The target is a NIPSNAP family protein from Aeromonas: MKTVEFLQYTLRSGTGNRFYQIMLNISVPLHQAAGIDVVTHGPSDHDPDSYLLVRAFESPELRERSLHAFYQSDAWRKGPREEIINSIEVNVMSVLSMDPAAIDALRHTLYCCEGEAARGGTISSVK

The starting design is an 89-residue minibinder: GISVEKDGVTVTVVINEKGNPLAAELEYGEDASKEALKKGLKLLKKLLKKVKLSKRQRKQIEKKIKKAEAYVEENDDLSDPKYIYFMSP

The site on the target combines helical residues H68, Y71, Q72, W76, R77, R81 and I85 with strand residues L7, Y9, R55, E89 and N91 and the loop residue I88. It offers aromatic and aliphatic surfaces alongside charged side chains. Every structure and outcome here is computed, and none comes from a binding measurement. Mutations are always in the binder, and each round is compared with the current lead, which is initially the starting design.

Round 1. What happens on changing Y to F at position 85, in the binder's fourth strand?

Prediction: The mutation is strongly advantageous, and the variant becomes the current lead. The tyrosine packs against target Y71 and Q72 and hydrogen bonds to R77 and the backbone of Y71. Phenylalanine gives up those bonds, keeps the packing and also reaches target H68. A plausible reading is that the ring sits better here without a hydroxyl to accommodate.

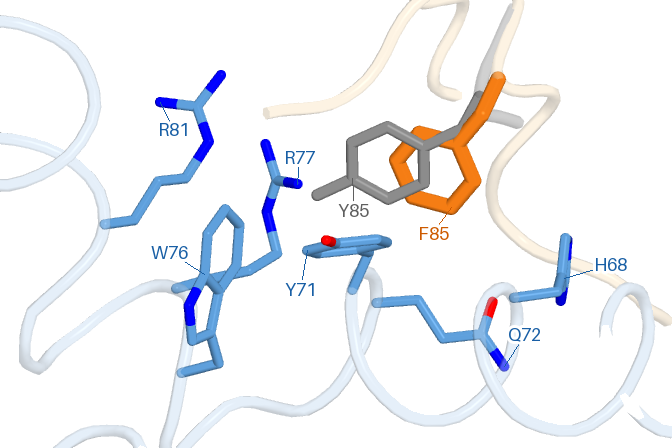
Y to F at position 85 near target H68, Y71, Q72 and R77, with the old side chain gray, the new one orange and target residues blue. In every panel, a dashed line is a polar contact in that particular model; the text counts only contacts that most of the models share.

Round 2. How does the binder fare with L to M at position 22 and Y to D at position 83?

Prediction: The pair is severely damaging, leaving no reliable binding pose. In the current lead, L22 on the third strand packs against target I85 and I88. Binder Y83, on the fourth, lies against target Q72 and R77, hydrogen bonds to R77 and makes a backbone hydrogen bond to H68. Aspartate could complement arginine's charge but lacks the ring's broad surface, while methionine is more flexible than leucine. Either could be responsible.

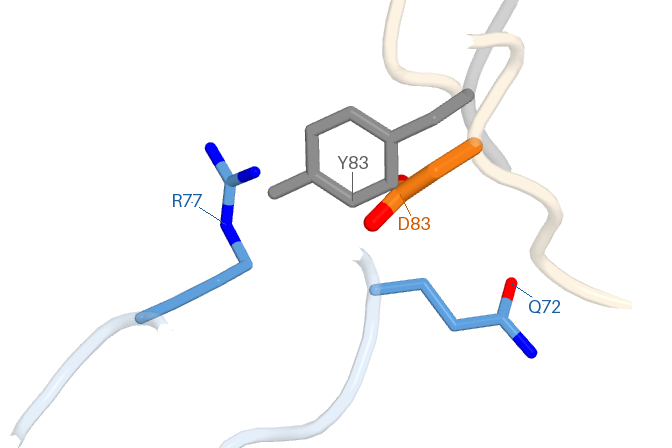
Y to D at position 83, with target Q72 and R77.

Round 3. What follows from P to T at position 81 together with Y to R at position 83?

Prediction: Together they are damaging. Threonine packs against target H68, as the loop proline does. Binder R83 keeps the backbone bond to H68 and still touches target R77, but loses the Q72 packing and the hydrogen bond to R77. It also brings positive charges together, so repulsion is a likely contributor, although the threonine's share is unknown.

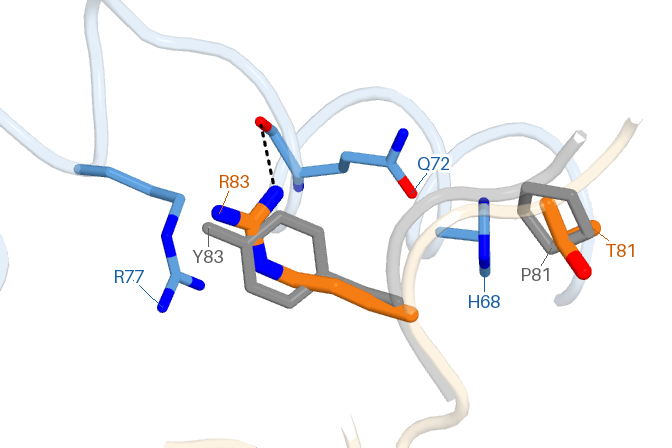
P to T at position 81 and Y to R at position 83, with target H68, Q72 and R77.

Round 4. What is the effect of K to L at position 18, E to D at position 25 and Y to D at position 83?

Prediction: This set is highly damaging, and the binder cannot be placed with confidence. In the current lead, loop residue K18 forms a salt bridge with target E89, and E25 on the third strand forms salt bridges with target R77 and R81. The mutations remove the lysine's charge, shorten the acid and take away the ring at 83. Their separate costs cannot be read from this round.

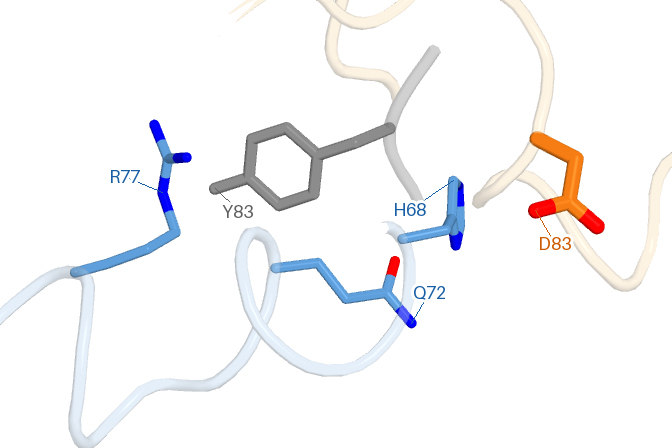
Y to D at position 83, with the variant laid onto the earlier design's pose beside target H68, Q72 and R77.

Round 5. Where do V to S at position 14 and Y to M at position 83 take the design?

Prediction: The effect is very damaging, with no dependable model of the complex. Binder V14, on the second strand, packs against target I85, and small, polar serine is a poor substitute for such a contact. Methionine at 83 offers neither tyrosine's flat ring nor its hydroxyl to target R77. Both losses may matter.

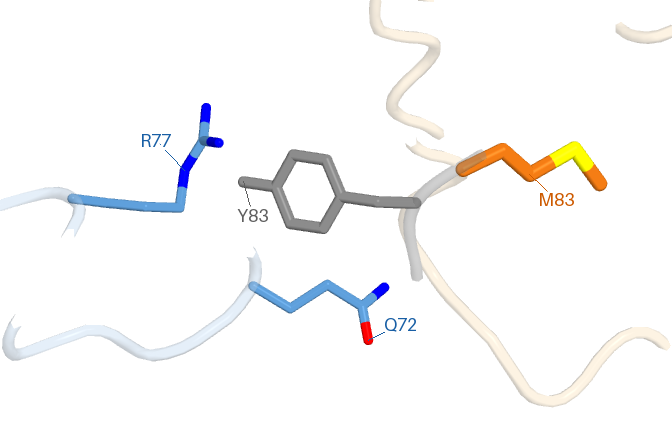
Y to M at position 83, with target Q72 and R77.

Round 6. What does N to M at position 20 do on its own?

Prediction: It is damaging. The loop asparagine hydrogen bonds to the backbone of target E89, whereas methionine only grazes that residue. The lost bond need not be the whole explanation, since a hydrophobic side chain with little to pack against may itself suit this polar spot poorly.

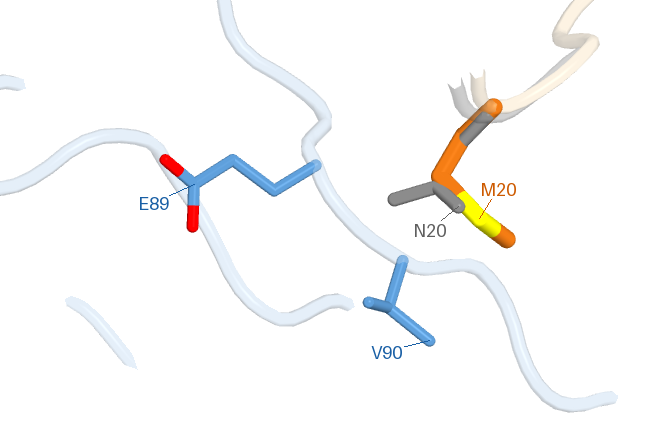
N to M at position 20, with target E89 and V90.

Round 7. How does the design respond to P to A at position 81?

Prediction: The mutation is tolerated, and the current lead stays in place. Proline rests against target H68, while the smaller alanine makes no lasting contact. This suggests that neither the contact nor proline's rigidity contributes much.

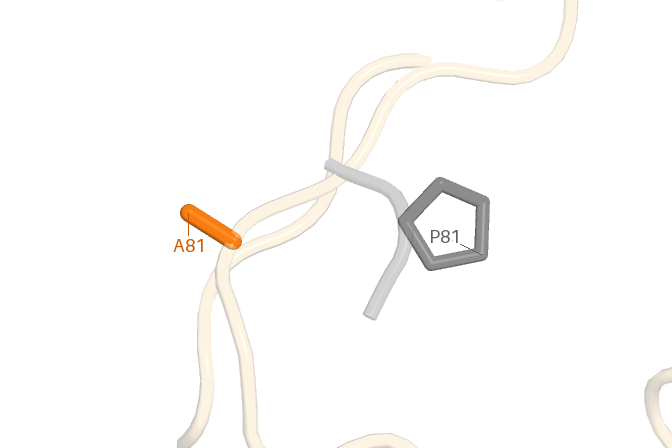
P to A at position 81, with the old binder laid onto the new pose and no target residue close enough to draw.

Round 8. What comes of V to I at position 14, A to I at position 23 and S to T at position 88?

Prediction: The combination is advantageous, and all three mutations pass into the current lead. Binder I14 packs against target I85, as valine does. On the third strand, A23 only brushes target R81 and I85, but isoleucine packs against I85. In the loop, binder T88 keeps serine's contact with target Y71, while binder P89 loses its contact with I85. Fuller hydrophobic coverage of target I85 may explain the gain, though no single mutation can be credited.

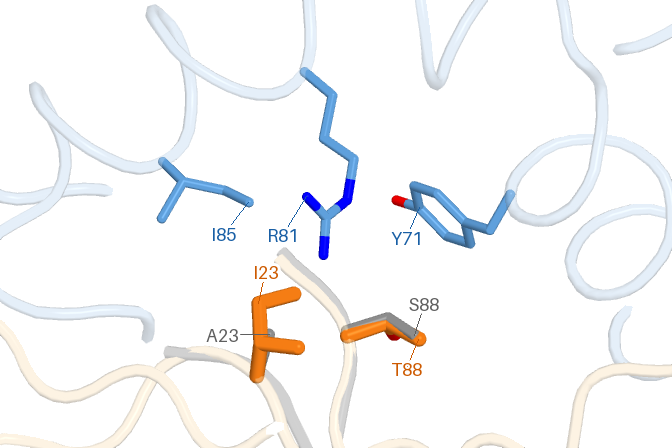
A to I at position 23 and S to T at position 88, with target Y71, R81 and I85.

Round 9. What happens with E to D at position 25 alone?

Prediction: This mutation is severely damaging, and no convincing pose remains. Glutamate pairs with both target R77 and R81. Aspartate has the same charge but is one methylene shorter, so the salt bridges probably depend on reach and geometry as well as charge. A mutation this small could by itself account for the outcome of round 4.

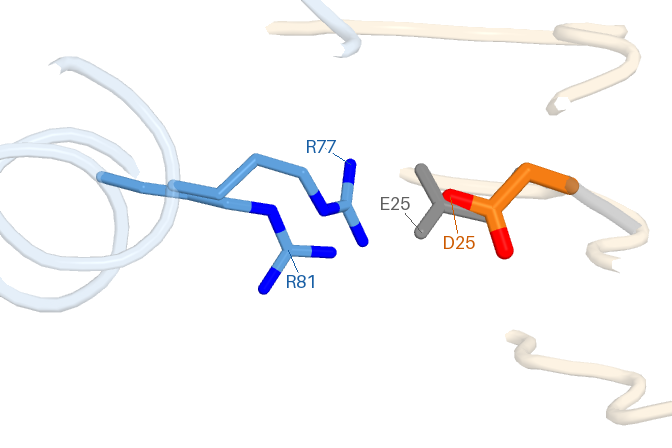
E to D at position 25, with the variant laid onto the earlier design's pose beside target R77 and R81.

Round 10. How do K to R at position 18, Y to R at position 83 and F to Q at position 85 affect the binder?

Prediction: They are heavily damaging as a group, leaving the binder's placement uncertain. Arginine at 18 preserves the charge that pairs with target E89. The other mutations strip out the rings covering target H68, Y71, Q72 and R77, and could again put a positive charge beside R77. Losing that aromatic surface is a plausible cause, but it is not isolated here.

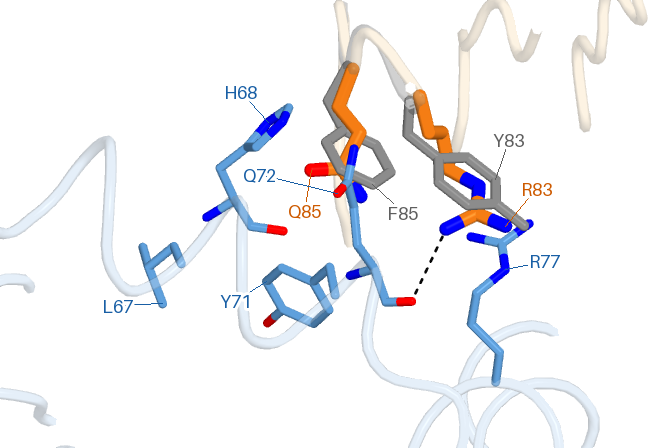
Y to R at position 83 and F to Q at position 85, with target H68, Y71, Q72 and R77.

Round 11. What is the result of L to F at position 22?

Prediction: The result is strongly damaging. Leucine packs against target I85 and I88, whereas phenylalanine holds no steady contact with the target. Both are hydrophobic, so shape probably matters, with branched leucine fitting the isoleucines better than a large, rigid ring.

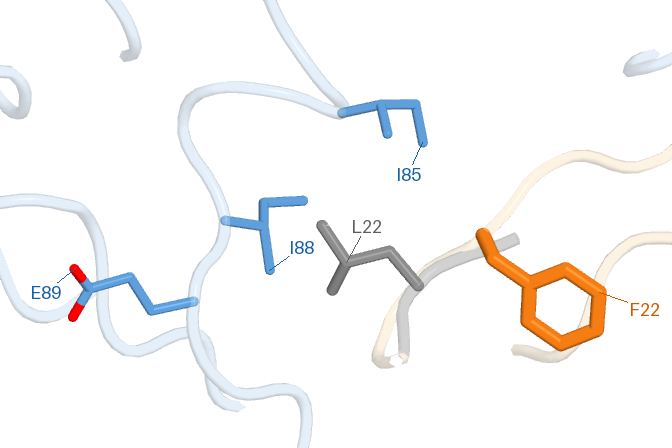
L to F at position 22, with target I85, I88 and E89.

Round 12. What follows from N to E at position 20 and P to A at position 21?

Prediction: The pair is advantageous, and the current lead takes on both mutations. Binder E20 makes only slight contact with target E89, without asparagine's backbone bond, and neither residue at 21 engages the target steadily. Elsewhere, binder N16 loses its bond to the backbone of target I88, K18 stops packing on target E89, and L22 stops packing on target I85. Binder E17 also comes close to the like charge of target E89. These contacts do not explain the gain, but they show that the bond from position 20 is not essential.

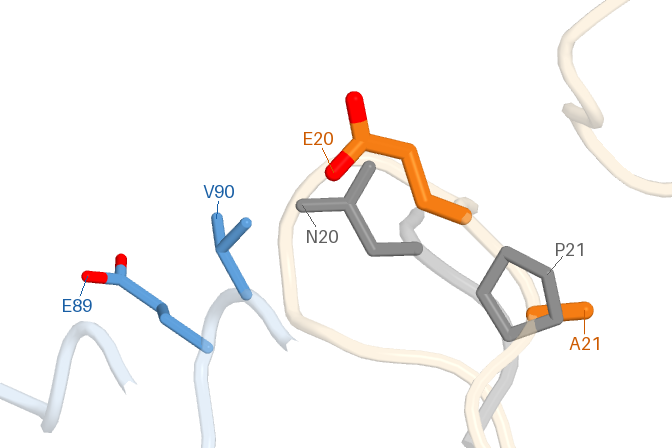
N to E at position 20 and P to A at position 21, with target E89 and V90.

Round 13. What does N to Q at position 75 do?

Prediction: It is tolerated, with no clear gain, and is not carried forward. This loop position makes no persistent contact with the target either way, and glutamine retains the amide chemistry.

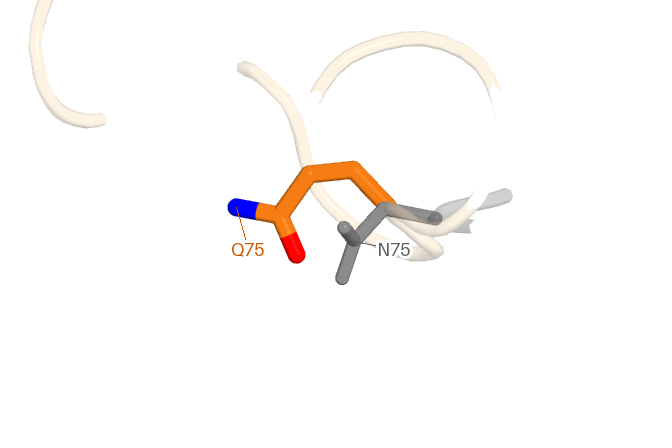
N to Q at position 75, with no target residue close enough to draw.

Round 14. How does the design fare with L to F at position 22 and E to I at position 25?

Prediction: These mutations are very damaging, and no trustworthy pose emerges. They replace the leucine that packs against target I88 and the glutamate that pairs with target R77 and R81. Isoleucine cannot form salt bridges, and the phenylalanine is already costly alone in round 11, so both probably contribute.

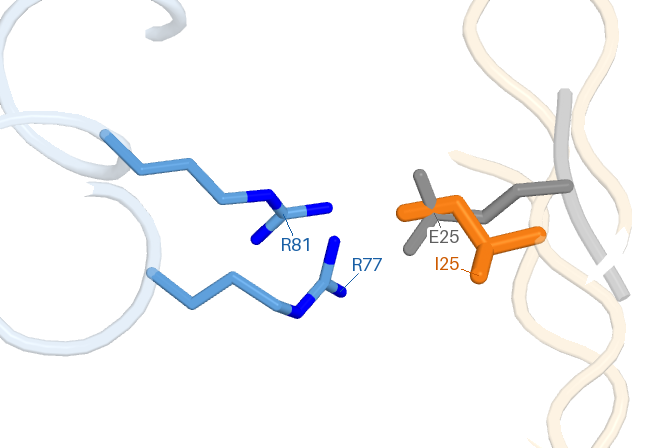
E to I at position 25, with the variant laid onto the earlier design's pose beside target R77 and R81.

Round 15. What is the effect of I to V at position 23, P to I at position 81 and F to Y at position 85?

Prediction: The set is strongly damaging. Binder V23 still packs against target I85, while binder I81 loses proline's contact with target H68. Tyrosine at 85 regains its hydrogen bonds to target R77 and the Y71 backbone but no longer packs on H68. Because this reverses round 1, the tyrosine is the main suspect, though the other mutations may add to the cost. Extra hydrogen bonds do not guarantee a better design.

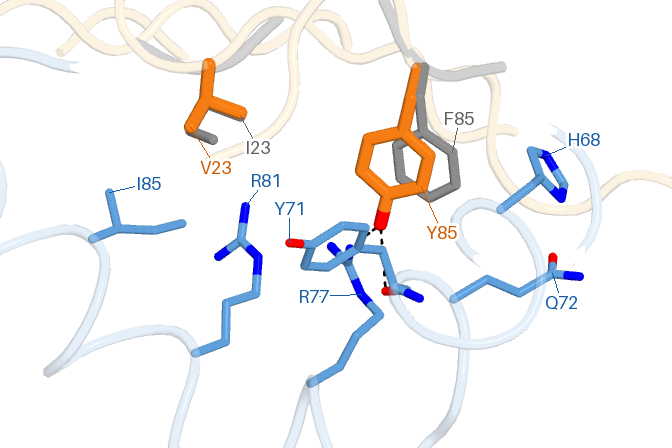
I to V at position 23 and F to Y at position 85, with target H68, Y71, Q72, R77, R81 and I85.

Round 16. What comes of E to Y at position 25 and P to L at position 81?

Prediction: The outcome is severely damaging, with no well-defined binding arrangement. Tyrosine replaces the charge that pairs with target R77 and R81 with a bulky, neutral ring, while leucine replaces the proline against target H68. Rounds 7 and 9 point to position 25 as the likelier cause, without clearing the leucine.

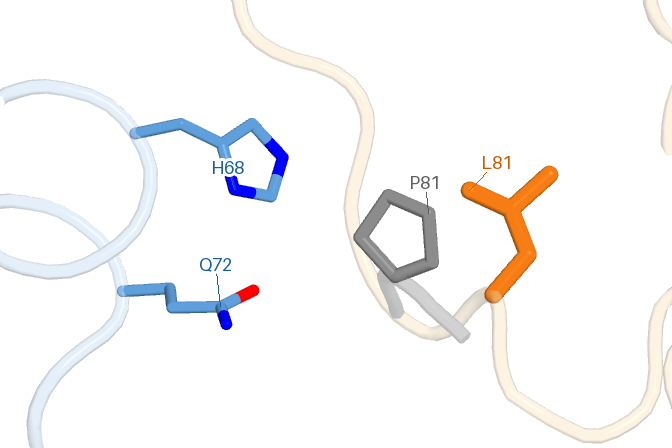
P to L at position 81, with the variant laid onto the earlier design's pose beside target H68 and Q72.

Round 17. How does the binder respond to K to V at position 6, I to M at position 15 and E to D at position 30?

Prediction: The combination is tolerated, and the current lead is retained. The positions lie in the first strand, the second strand and a loop, respectively. None has a stable target contact before or after, which probably explains why so little changes.

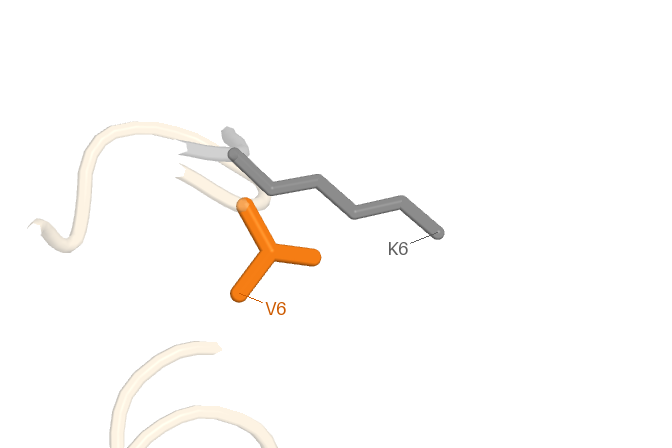
K to V at position 6, with no target residue close enough to draw.

Round 18. What happens with K to V at position 6 by itself?

Prediction: It is tolerated but not adopted. Neither lysine nor valine engages the target consistently, so removing this charge appears to make little difference to the interface.

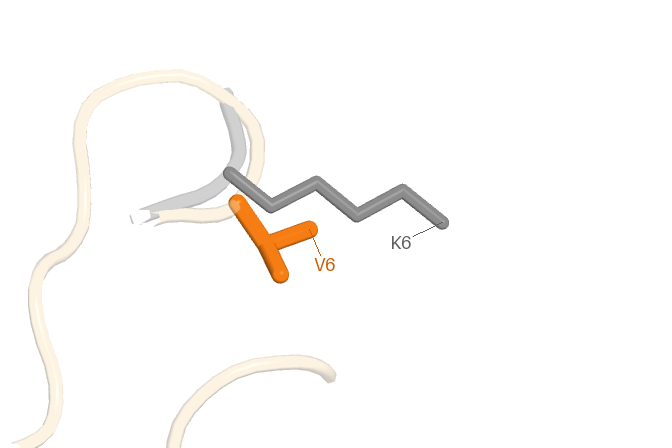
K to V at position 6 as a single mutation, with no target residue near enough to show.

The best design overall comes from round 12 and carries the mutations of rounds 1, 8 and 12. It is predicted to be far better than the start, with a confidently modelled interface.

Its sequence is: GISVEKDGVTVTVIINEKGEALIAELEYGEDASKEALKKGLKLLKKLLKKVKLSKRQRKQIEKKIKKAEAYVEENDDLSDPKYIFFMTP

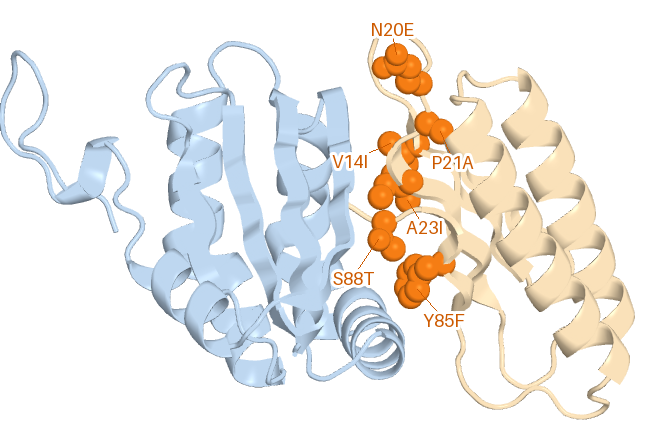
The whole final complex, with the target pale blue, the binder pale orange and side chains that differ from the start as orange spheres.

The predictions favor a binder that covers the target's H68, Y71, Q72 and R77 with aromatic rings. Phenylalanine is preferred to tyrosine at binder position 85. Tyrosine is the best-supported choice at 83, where every replacement fares worse, although none is tried alone. Binder T88 and P89 add packing against target Y71, and P89 also makes a backbone hydrogen bond to Y71 and touches target W76 and I85.

They also favor glutamate at binder position 25, with the charge and length to pair with target R77 and R81. Branched aliphatic side chains suit the neighboring hydrophobic patch, with isoleucines at binder positions 14 and 23 against target I85 and leucine at 22 against target I88. Near target E89, binder N16 bonds to the backbone, and E20 with A21 is favored as a pair for reasons the contacts leave open.

The changes to avoid, on these predictions, are a shorter or uncharged side chain at binder position 25, phenylalanine at 22, methionine at 20, tyrosine at 85 and probably a positive charge at 83. Binder positions 6, 15, 30 and 75 accept the substitutions tried, and 81 accepts alanine, but none of these offers a clear gain.